# Substitutions at the interface between a nanobody and a Devosia DUF2442 protein

The target is a DUF2442 domain-containing protein from Devosia, with the sequence: MPLKVTSIRTAPPFKLQVMFSDGVYGVFDAARMLGEPGSVSALRDRRYFGRVTLENGVPTWPNHFDISPDWLREEIEKQGGLVLRETRRAR

The starting binder is a nanobody (VHH), with the sequence: EVQLVESGGGLVQPGRSLTLSCAASGSISSNLPMGWYRQAPGKQRELVAAILGDIPIYADSVKGRFTISRDNAKNSIYLQMNSLRPEDTALYYCARRRRPGTLEYYWGQGTQVTVSS

A model of the two together, with the target as the first chain:
Amino acid sequence: MPLKVTSIRTAPPFKLQVMFSDGVYGVFDAARMLGEPGSVSALRDRRYFGRVTLENGVPTWPNHFDISPDWLREEIEKQGGLVLRETRRAR
Amino acid sequence: EVQLVESGGGLVQPGRSLTLSCAASGSISSNLPMGWYRQAPGKQRELVAAILGDIPIYADSVKGRFTISRDNAKNSIYLQMNSLRPEDTALYYCARRRRPGTLEYYWGQGTQVTVSS
């Protein structure tokens, strides 16, 4: 099954709290991404950043900027921001 | 190797409060996520709260009632549990990610919280 984002919320200043379809929580710090030129520059406004939605499991902004779930997962792991929602009962 | 030691569990009546503590010791060289999981009989061990990159996150079932905090000087985290309910009854585990790149954890031995009249 392709990786998808199943829930998304923003947190100040420019962070995303996400749940992935495989039961992993993540917190993404978008600051570095927001330093890039192009369509991402619109996201530097905090109110606009907060207008993110999920389009078929893909974080998407009204200007059609979107974030691949696989890319997002890898970037959050580089930032050290992943945990499992549930684990196995056995130790 | 990291050792995690939980404390603060007990038997309490519904509506009361408890504070859990977890002290980490050993070779801690990174700022990896640390938090609390709980396991009730017959269920998987589920996330209660964790601190990820200085952001606390909570399971929906505990939002507004539980608060996670961290004391970096003591390498410790805490879980303040208010308005306890019988469904919070579980063995509570402190957990810390072992390394980047895999979702493996160091676990404590657990501390029992029982909420019953």

Residues are numbered sequentially along each chain, not by an antibody scheme. The site on the target combines a strand surface, including A11, K15, Q17, Y25 and V27, with a helix bearing E77 and the following loop, G80 to T87. The binder's CDR2 lies across the strands and reaches this loop, which CDR1, CDR3 and the framework also contact.

All structures are computer models, and every effect on binding is predicted from them rather than measured. Each mutant is built on, and compared with, the running best, initially the starting binder.

## 1. I55V + L103H + Y105E

With I55V + L103H + Y105E, predicted binding is reduced. In CDR2, the shorter V55 keeps target V27 but exchanges K15 for A11 and Q17. In CDR3, H103 retains only target L82, losing V24 and L84, while E105 gives up the tyrosine's packing and backbone hydrogen bond at target L84. Poorer cover of this hydrophobic patch is a plausible cause. The starting binder remains the running best.

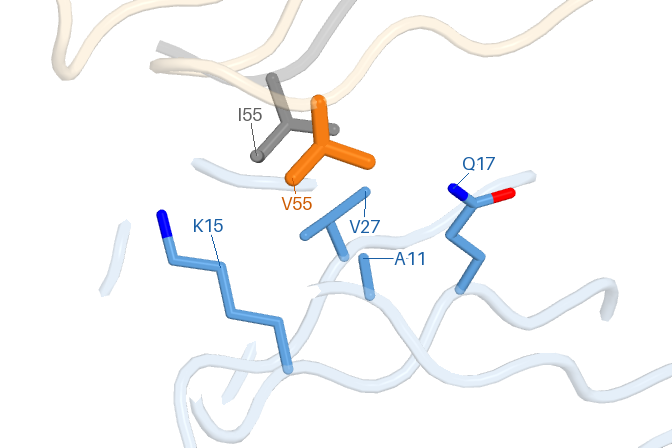
I55V beside target A11, K15, Q17 and V27, with the old side chain in gray, the new one in orange and target residues in blue. The close-ups each come from a single predicted structure, whose polar contacts are dashed; a bond that most other predictions lack is treated as absent in the text.

## 2. L52V

L52V is predicted to boost binding and becomes the running best. The CDR2 leucine spans target G26, V27, G81, L82 and V83, whereas valine meets only V27 and G81, and binder A50 now reaches target V83. The gain despite a smaller footprint suggests that leucine crowds the space between strand and loop.

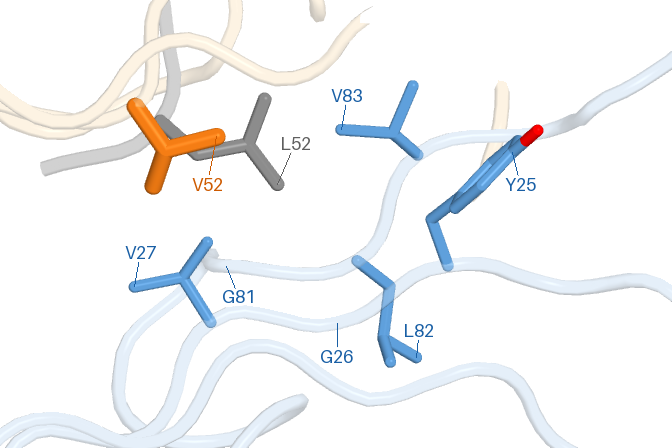
L52V among target Y25, G26, V27, G81, L82 and V83.

## 3. I57W + P100Y

I57W + P100Y is predicted to diminish binding and is not kept. In CDR2, W57 stays against target Y25 but trades V27 for M19 and R85, and binder L47 loses target Y25. In CDR3, Y100 rests on target G80, where proline only grazes E77. The bulky indole may disturb the packing around the strands, although either substitution could be responsible.

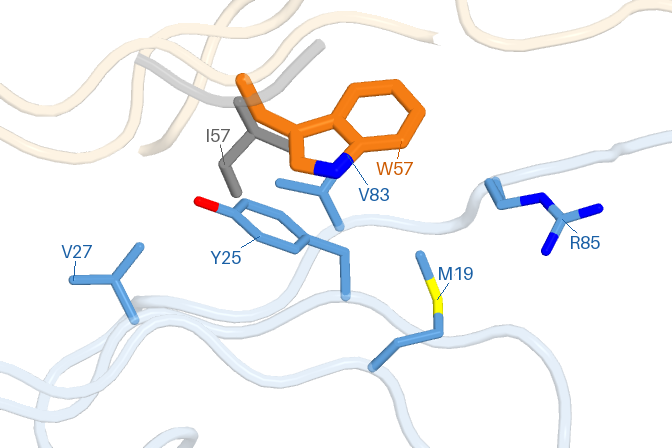
I57W with target M19, Y25, V27, V83 and R85.

## 4. I55V + Y58M + A59L

Predicted binding is improved by I55V + Y58M + A59L, and all three CDR2 substitutions are carried forward. V55 contacts target A11 and V27 instead of K15, Q17 and V27, while binder I57 picks up target Q17. Positions 58 and 59 lose their marginal contact with target Y25. CDR2 may settle better against the strands, but no single substitution can be credited.

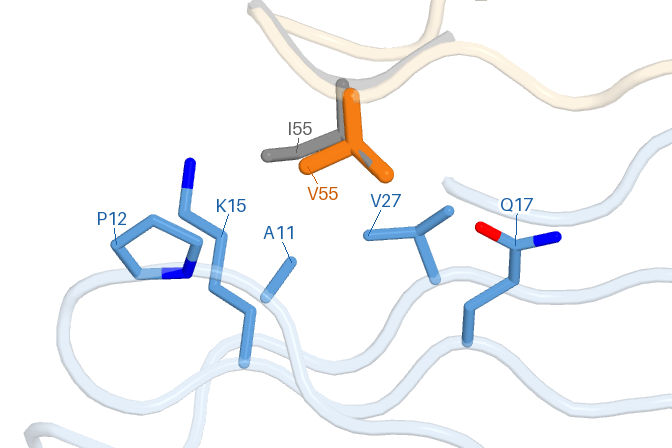
I55V near target A11, P12, K15, Q17 and V27.

## 5. P33A + R97L

P33A + R97L improves predicted binding, giving a new running best. In CDR1, P33 lies against target G81 and V83; A33 instead forms a backbone-to-backbone hydrogen bond with target G80. Unlike proline, alanine has an amide hydrogen to donate, which may explain this bond. In CDR3, L97 leans on target G80, giving up arginine's salt bridge to E77 and hydrogen bond to the L82 backbone. Binder G101 gains a main-chain hydrogen bond with target E77. The two substitutions' contributions are not separated.

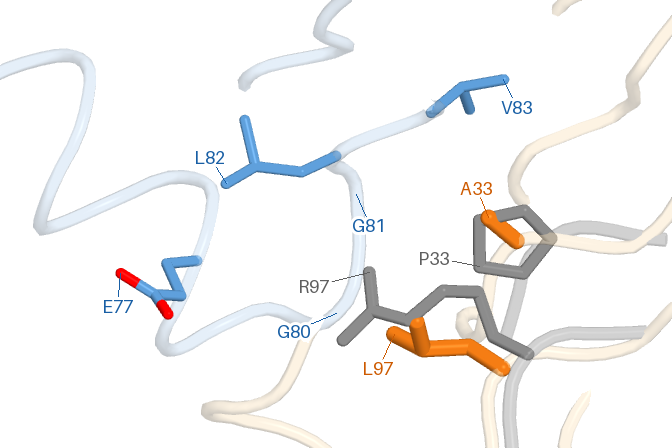
P33A and R97L with target E77, G80, G81, L82 and V83.

## 6. P100S + T102P

P100S + T102P greatly reduces predicted binding and is discarded. Both original CDR3 residues only brush the target around E77, and neither replacement holds a steady contact. Such small losses do not explain the effect; moving a rigid proline may alter the shapes available to the loop.

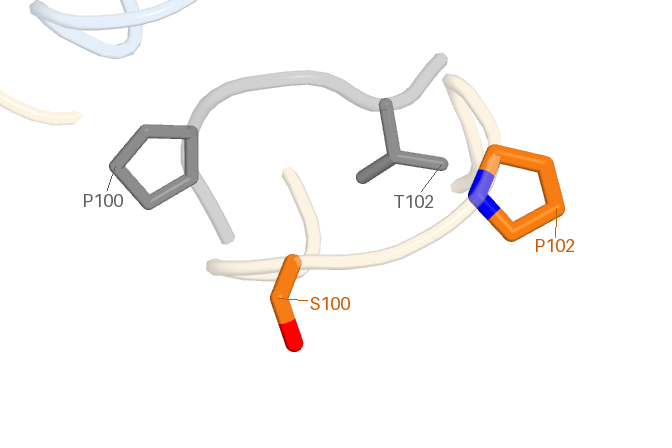
P100S and T102P, with the previous binder laid onto the new pose and no target residue close enough to draw.

## 7. L32S + L97Q + P100N

For L32S + L97Q + P100N, predicted binding is reduced, so the running best stands. Both binder leucines sit against target G80, but S32 leaves it, and Q97 and N100 merely skim it. The hydrogen bond from binder A33 to target G80 also disappears. Glycine leaves the target backbone exposed, and these polar replacements may cover it less well.

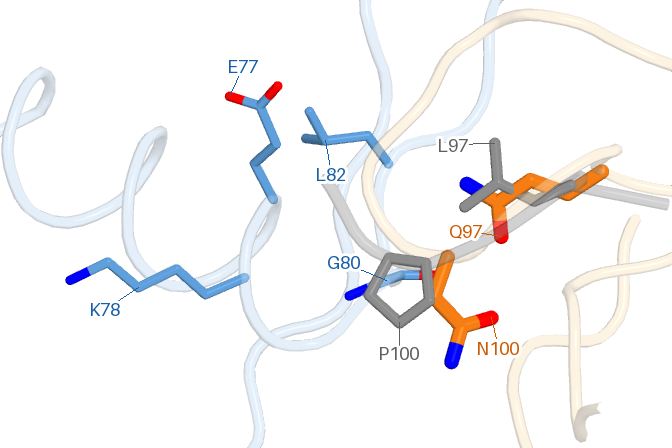
L97Q and P100N beside target E77, K78, G80 and L82.

## 8. I57Q

I57Q alone is predicted to diminish binding sharply. Isoleucine bridges target Q17, Y25, V27 and V83, whereas glutamine keeps only Y25. Binder Y37 and L47 lose some packing, and the salt bridge between binder D54 and target K15 breaks. This largely nonpolar patch appears to need a hydrophobic partner, and I57 is retained.

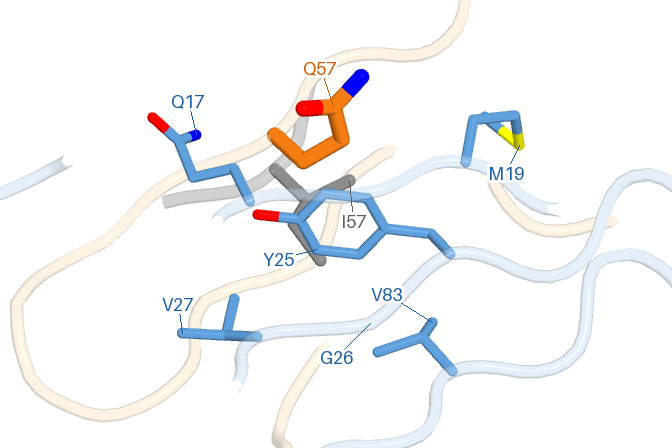
I57Q among target Q17, M19, Y25, G26, V27 and V83.

## 9. N31D + L32E + V55Y

N31D + L32E + V55Y strongly reduces predicted binding and is set aside. The acidic CDR1 residues make no steady contact, so the packing of binder L32 against target G80 is lost. Y55 keeps target A11 and V27 and adds a hydrogen bond to Q17, but binder I57 loses target Q17 and binder D54 loses its salt bridge. The new bond apparently cannot offset the disruption around it.

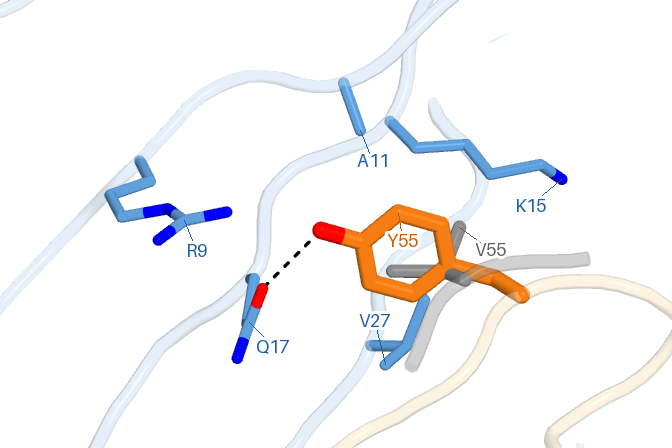
V55Y with target R9, A11, K15, Q17 and V27.

## 10. G101A

With G101A, predicted binding is essentially unchanged, and the running best keeps glycine. Alanine loses the main-chain hydrogen bond to target E77, while neighbouring binder P100 comes to rest against that residue. Either the bond contributes little or the new packing compensates.

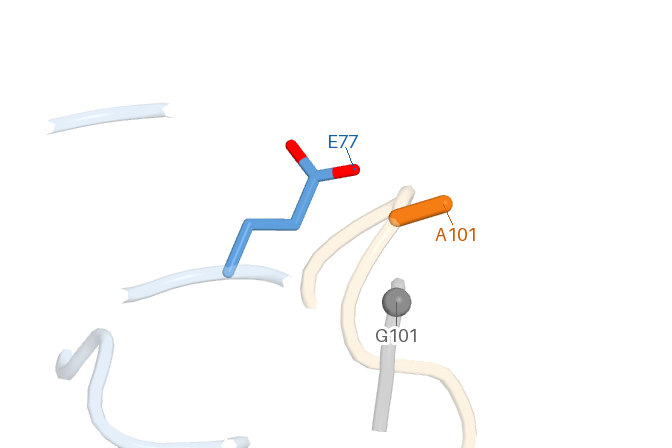
G101A next to target E77.

## 11. V52L

The reversion V52L is predicted to diminish binding greatly, so valine stays. Leucine adds target G26 and V83 to the V27 and G81 that valine touches, but binder I57 loses target V83 and binder L32 loses target G80. As mutant 2 suggests, extra bulk here seems to come at the expense of other residues' fit.

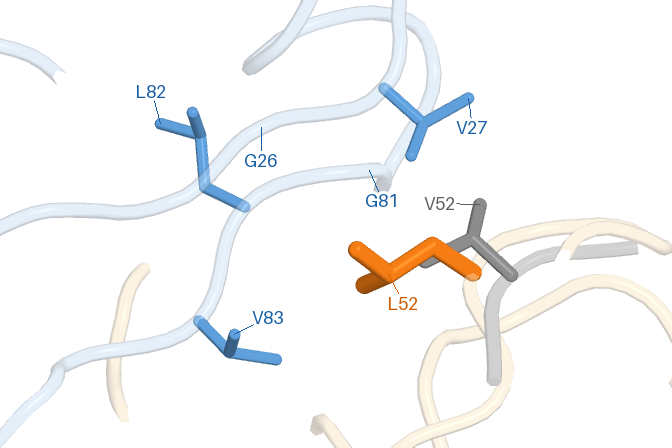
V52L among target G26, V27, G81, L82 and V83.

## 12. Y105K

Predicted binding is much reduced by Y105K, which is rejected. The CDR3 tyrosine lies against target L84 and hydrogen-bonds to its backbone; lysine scarcely reaches it. The salt bridge from binder D54 to target K15 is lost too. The cost could stem from the missing contacts or from placing a charge beside a hydrophobic residue.

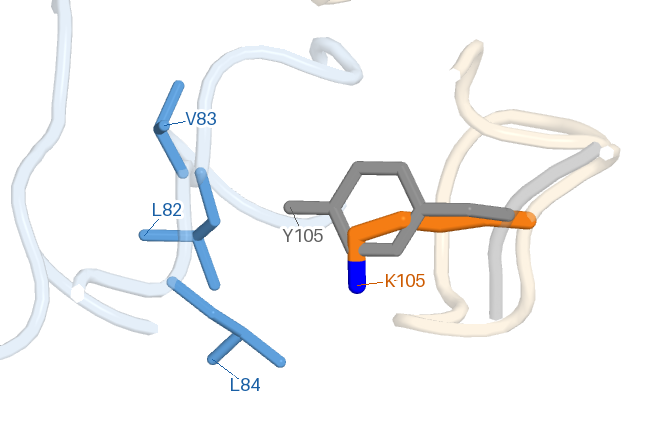
Y105K beside target L82, V83 and L84.

## 13. Y105M

Y105M leaves predicted binding about the same and is not adopted. Methionine also forfeits the packing and hydrogen bond at target L84, so these appear dispensable. The penalty for lysine therefore more likely reflects its charge, or the accompanying loss of the salt bridge.

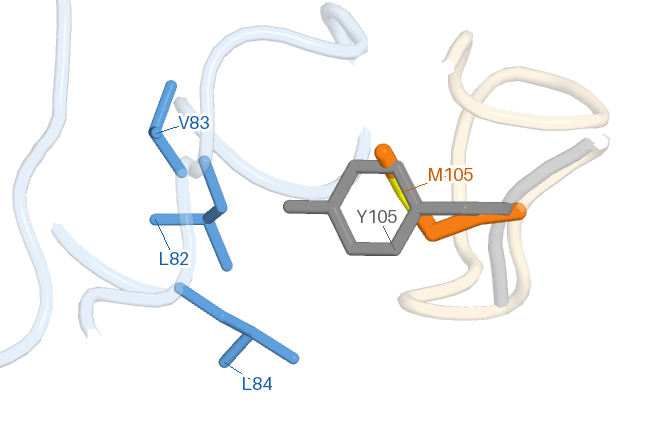
Y105M beside target L82, V83 and L84.

## 14. D54E + T102N + Y105M

D54E + T102N + Y105M is predicted to diminish binding, leaving the running best in place. In CDR2, E54 keeps the negative charge but loses the salt bridge to target K15. N102, like threonine, only grazes target E77, and M105 again leaves target L84. Since Y105M alone is neutral, a poorer fit of the longer acid is a reasonable explanation, though T102N may contribute.

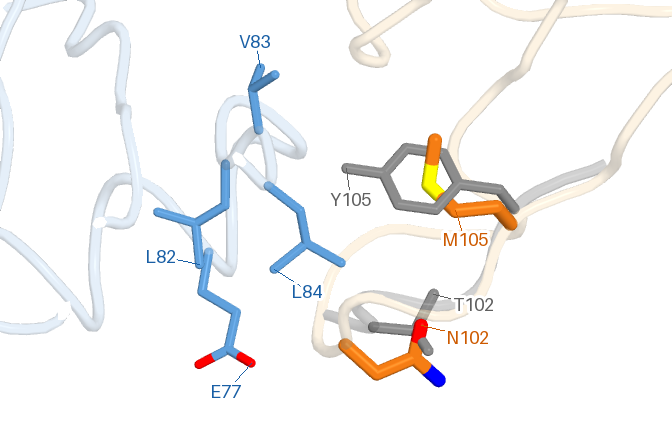
Y105M and T102N with target E77, L82, V83 and L84.

## 15. L97R + P100T

For L97R + P100T, predicted binding is roughly unchanged, and neither substitution is kept. Arginine exchanges leucine's contact with target G80 for the salt bridge to E77 and the hydrogen bond to the L82 backbone. T100 meets target K78 more firmly than proline does. The added polar bonds bring no net gain, perhaps because the groups involved must first shed water.

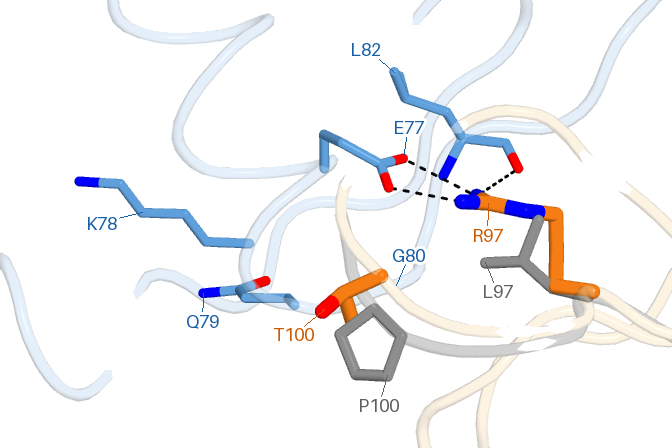
L97R and P100T near target E77, K78, Q79, G80 and L82.

## 16. A33V + L103Y + Y105F

A33V + L103Y + Y105F reduces predicted binding and is dropped. V33 preserves the backbone bond to target G80 and adds V83, while Y103 keeps target L82 and L84 and adds E77. F105 lacks tyrosine's hydroxyl and has no steady contact, and binder D54 loses its salt bridge. Because methionine is tolerated at 105, the larger residues at 33 or 103 may be shifting the binder unfavourably.

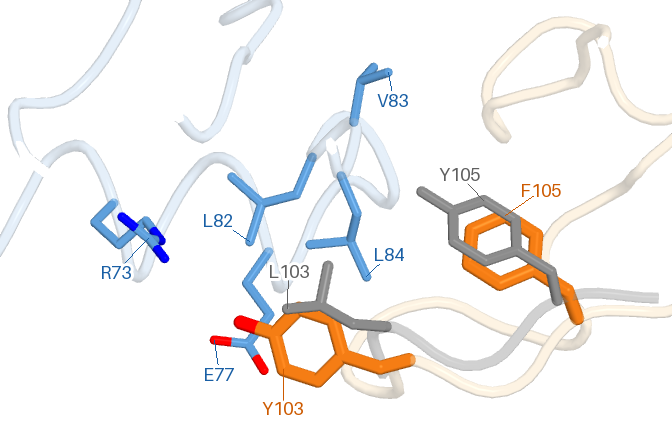
L103Y and Y105F with target R73, E77, L82, V83 and L84.

## 17. A50Y + V52I

A50Y + V52I is predicted to diminish binding severely and is not carried forward. In CDR2, Y50 contacts target V83 as alanine does, and I52 now reaches it as well. Binder I57 loses that same residue, and binder A33 loses its bond to target G80. The pattern suggests overcrowding against the target loop.

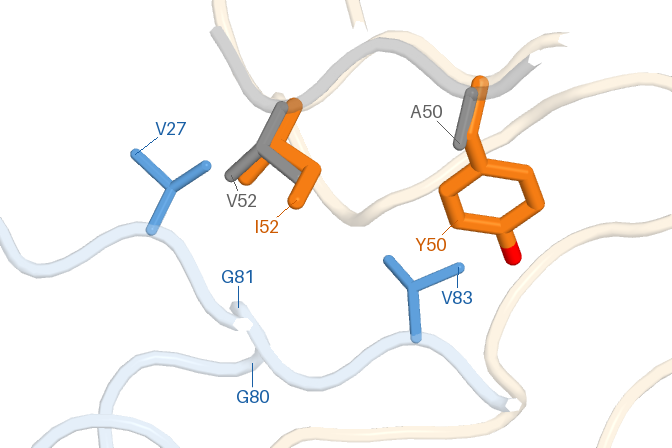
V52I and A50Y among target V27, G80, G81 and V83.

## 18. V52I + D54Q

With V52I + D54Q, predicted binding is greatly reduced, and the running best holds. As with leucine in mutant 11, I52 gains target V83 while binder I57 loses it and binder L32 leaves target G80. Neutral Q54 cannot form the salt bridge to target K15. Both crowding and the lost charge pair may contribute.

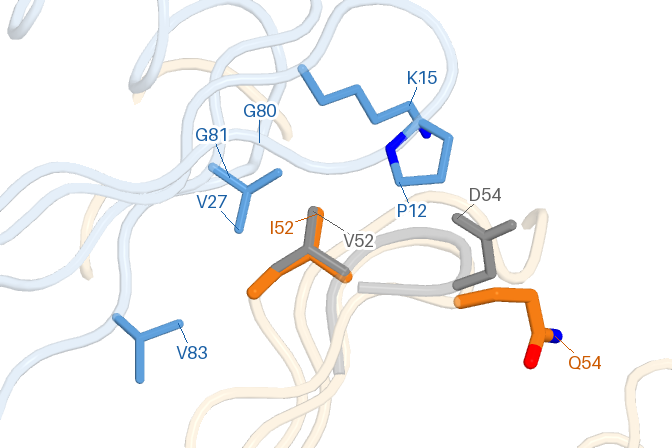
V52I and D54Q with target P12, K15, V27, G80, G81 and V83.

## 19. N31T + L59A + G101K

N31T + L59A + G101K is predicted to boost binding and becomes the running best. T31, like asparagine, only skims the target around Q79 and G80, and the restored A59 lightly touches target Y25. K101 lies against target E77 in place of glycine's main-chain hydrogen bond, and binder K63 is no longer close to the like-charged target R9. More favourable electrostatics may explain the gain, although K101 shows no salt bridge and no substitution is tested alone.

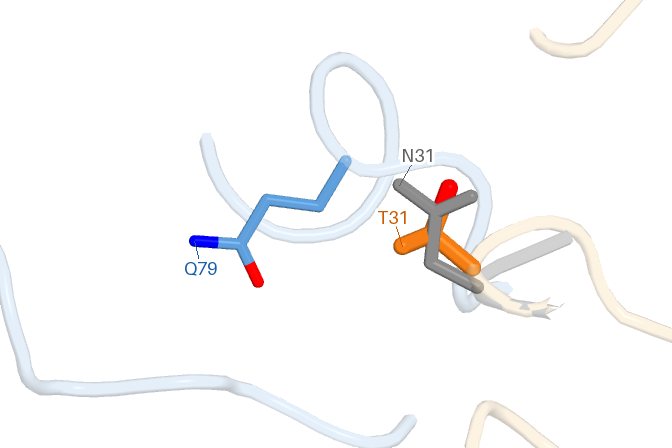
N31T next to target Q79.

## The best design and the target's preferences

Mutant 19 is the best design overall, with predicted binding greatly improved over the start. It carries N31T + P33A + L52V + I55V + Y58M + R97L + G101K, and its interface is modelled with confidence.

Its sequence is: EVQLVESGGGLVQPGRSLTLSCAASGSISSTLAMGWYRQAPGKQRELVAAIVGDVPIMADSVKGRFTISRDNAKNSIYLQMNSLRPEDTALYYCARLRRPKTLEYYWGQGTQVTVSS

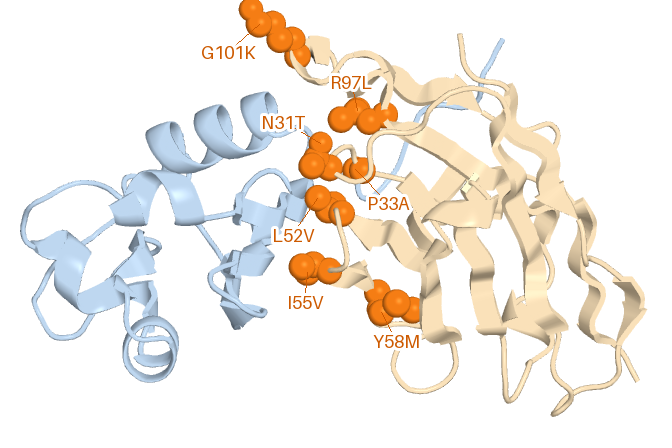
The whole final complex, with the target in pale blue, the binder in pale orange and side chains that differ from the start as orange spheres.

Along the target loop, the predictions favour backbone pairing with nonpolar cover. Binder A33, R45 and L47 make main-chain hydrogen bonds with target G80, T87 and R85, respectively, and binder Y37 bonds to the target L84 backbone. Binder L32 and L97 cover target G80, while binder L103 covers target L82 and L84. Position 105 accepts tyrosine or methionine. Lysine at 101, beside target E77, and arginine as an alternative at 97 are supported only in combinations.

The clearest preferences lie in CDR2: a small valine at 52 and a hydrophobic isoleucine at 57, spanning target Y25, V27 and V83. Less directly, the predictions favour aspartate at 54 opposite target K15, and compact residues at 50 and 55. They argue against extra bulk at 52, a polar residue at 57, charge at 105, polar replacements for L32, and moving the CDR3 proline from 100 to 102.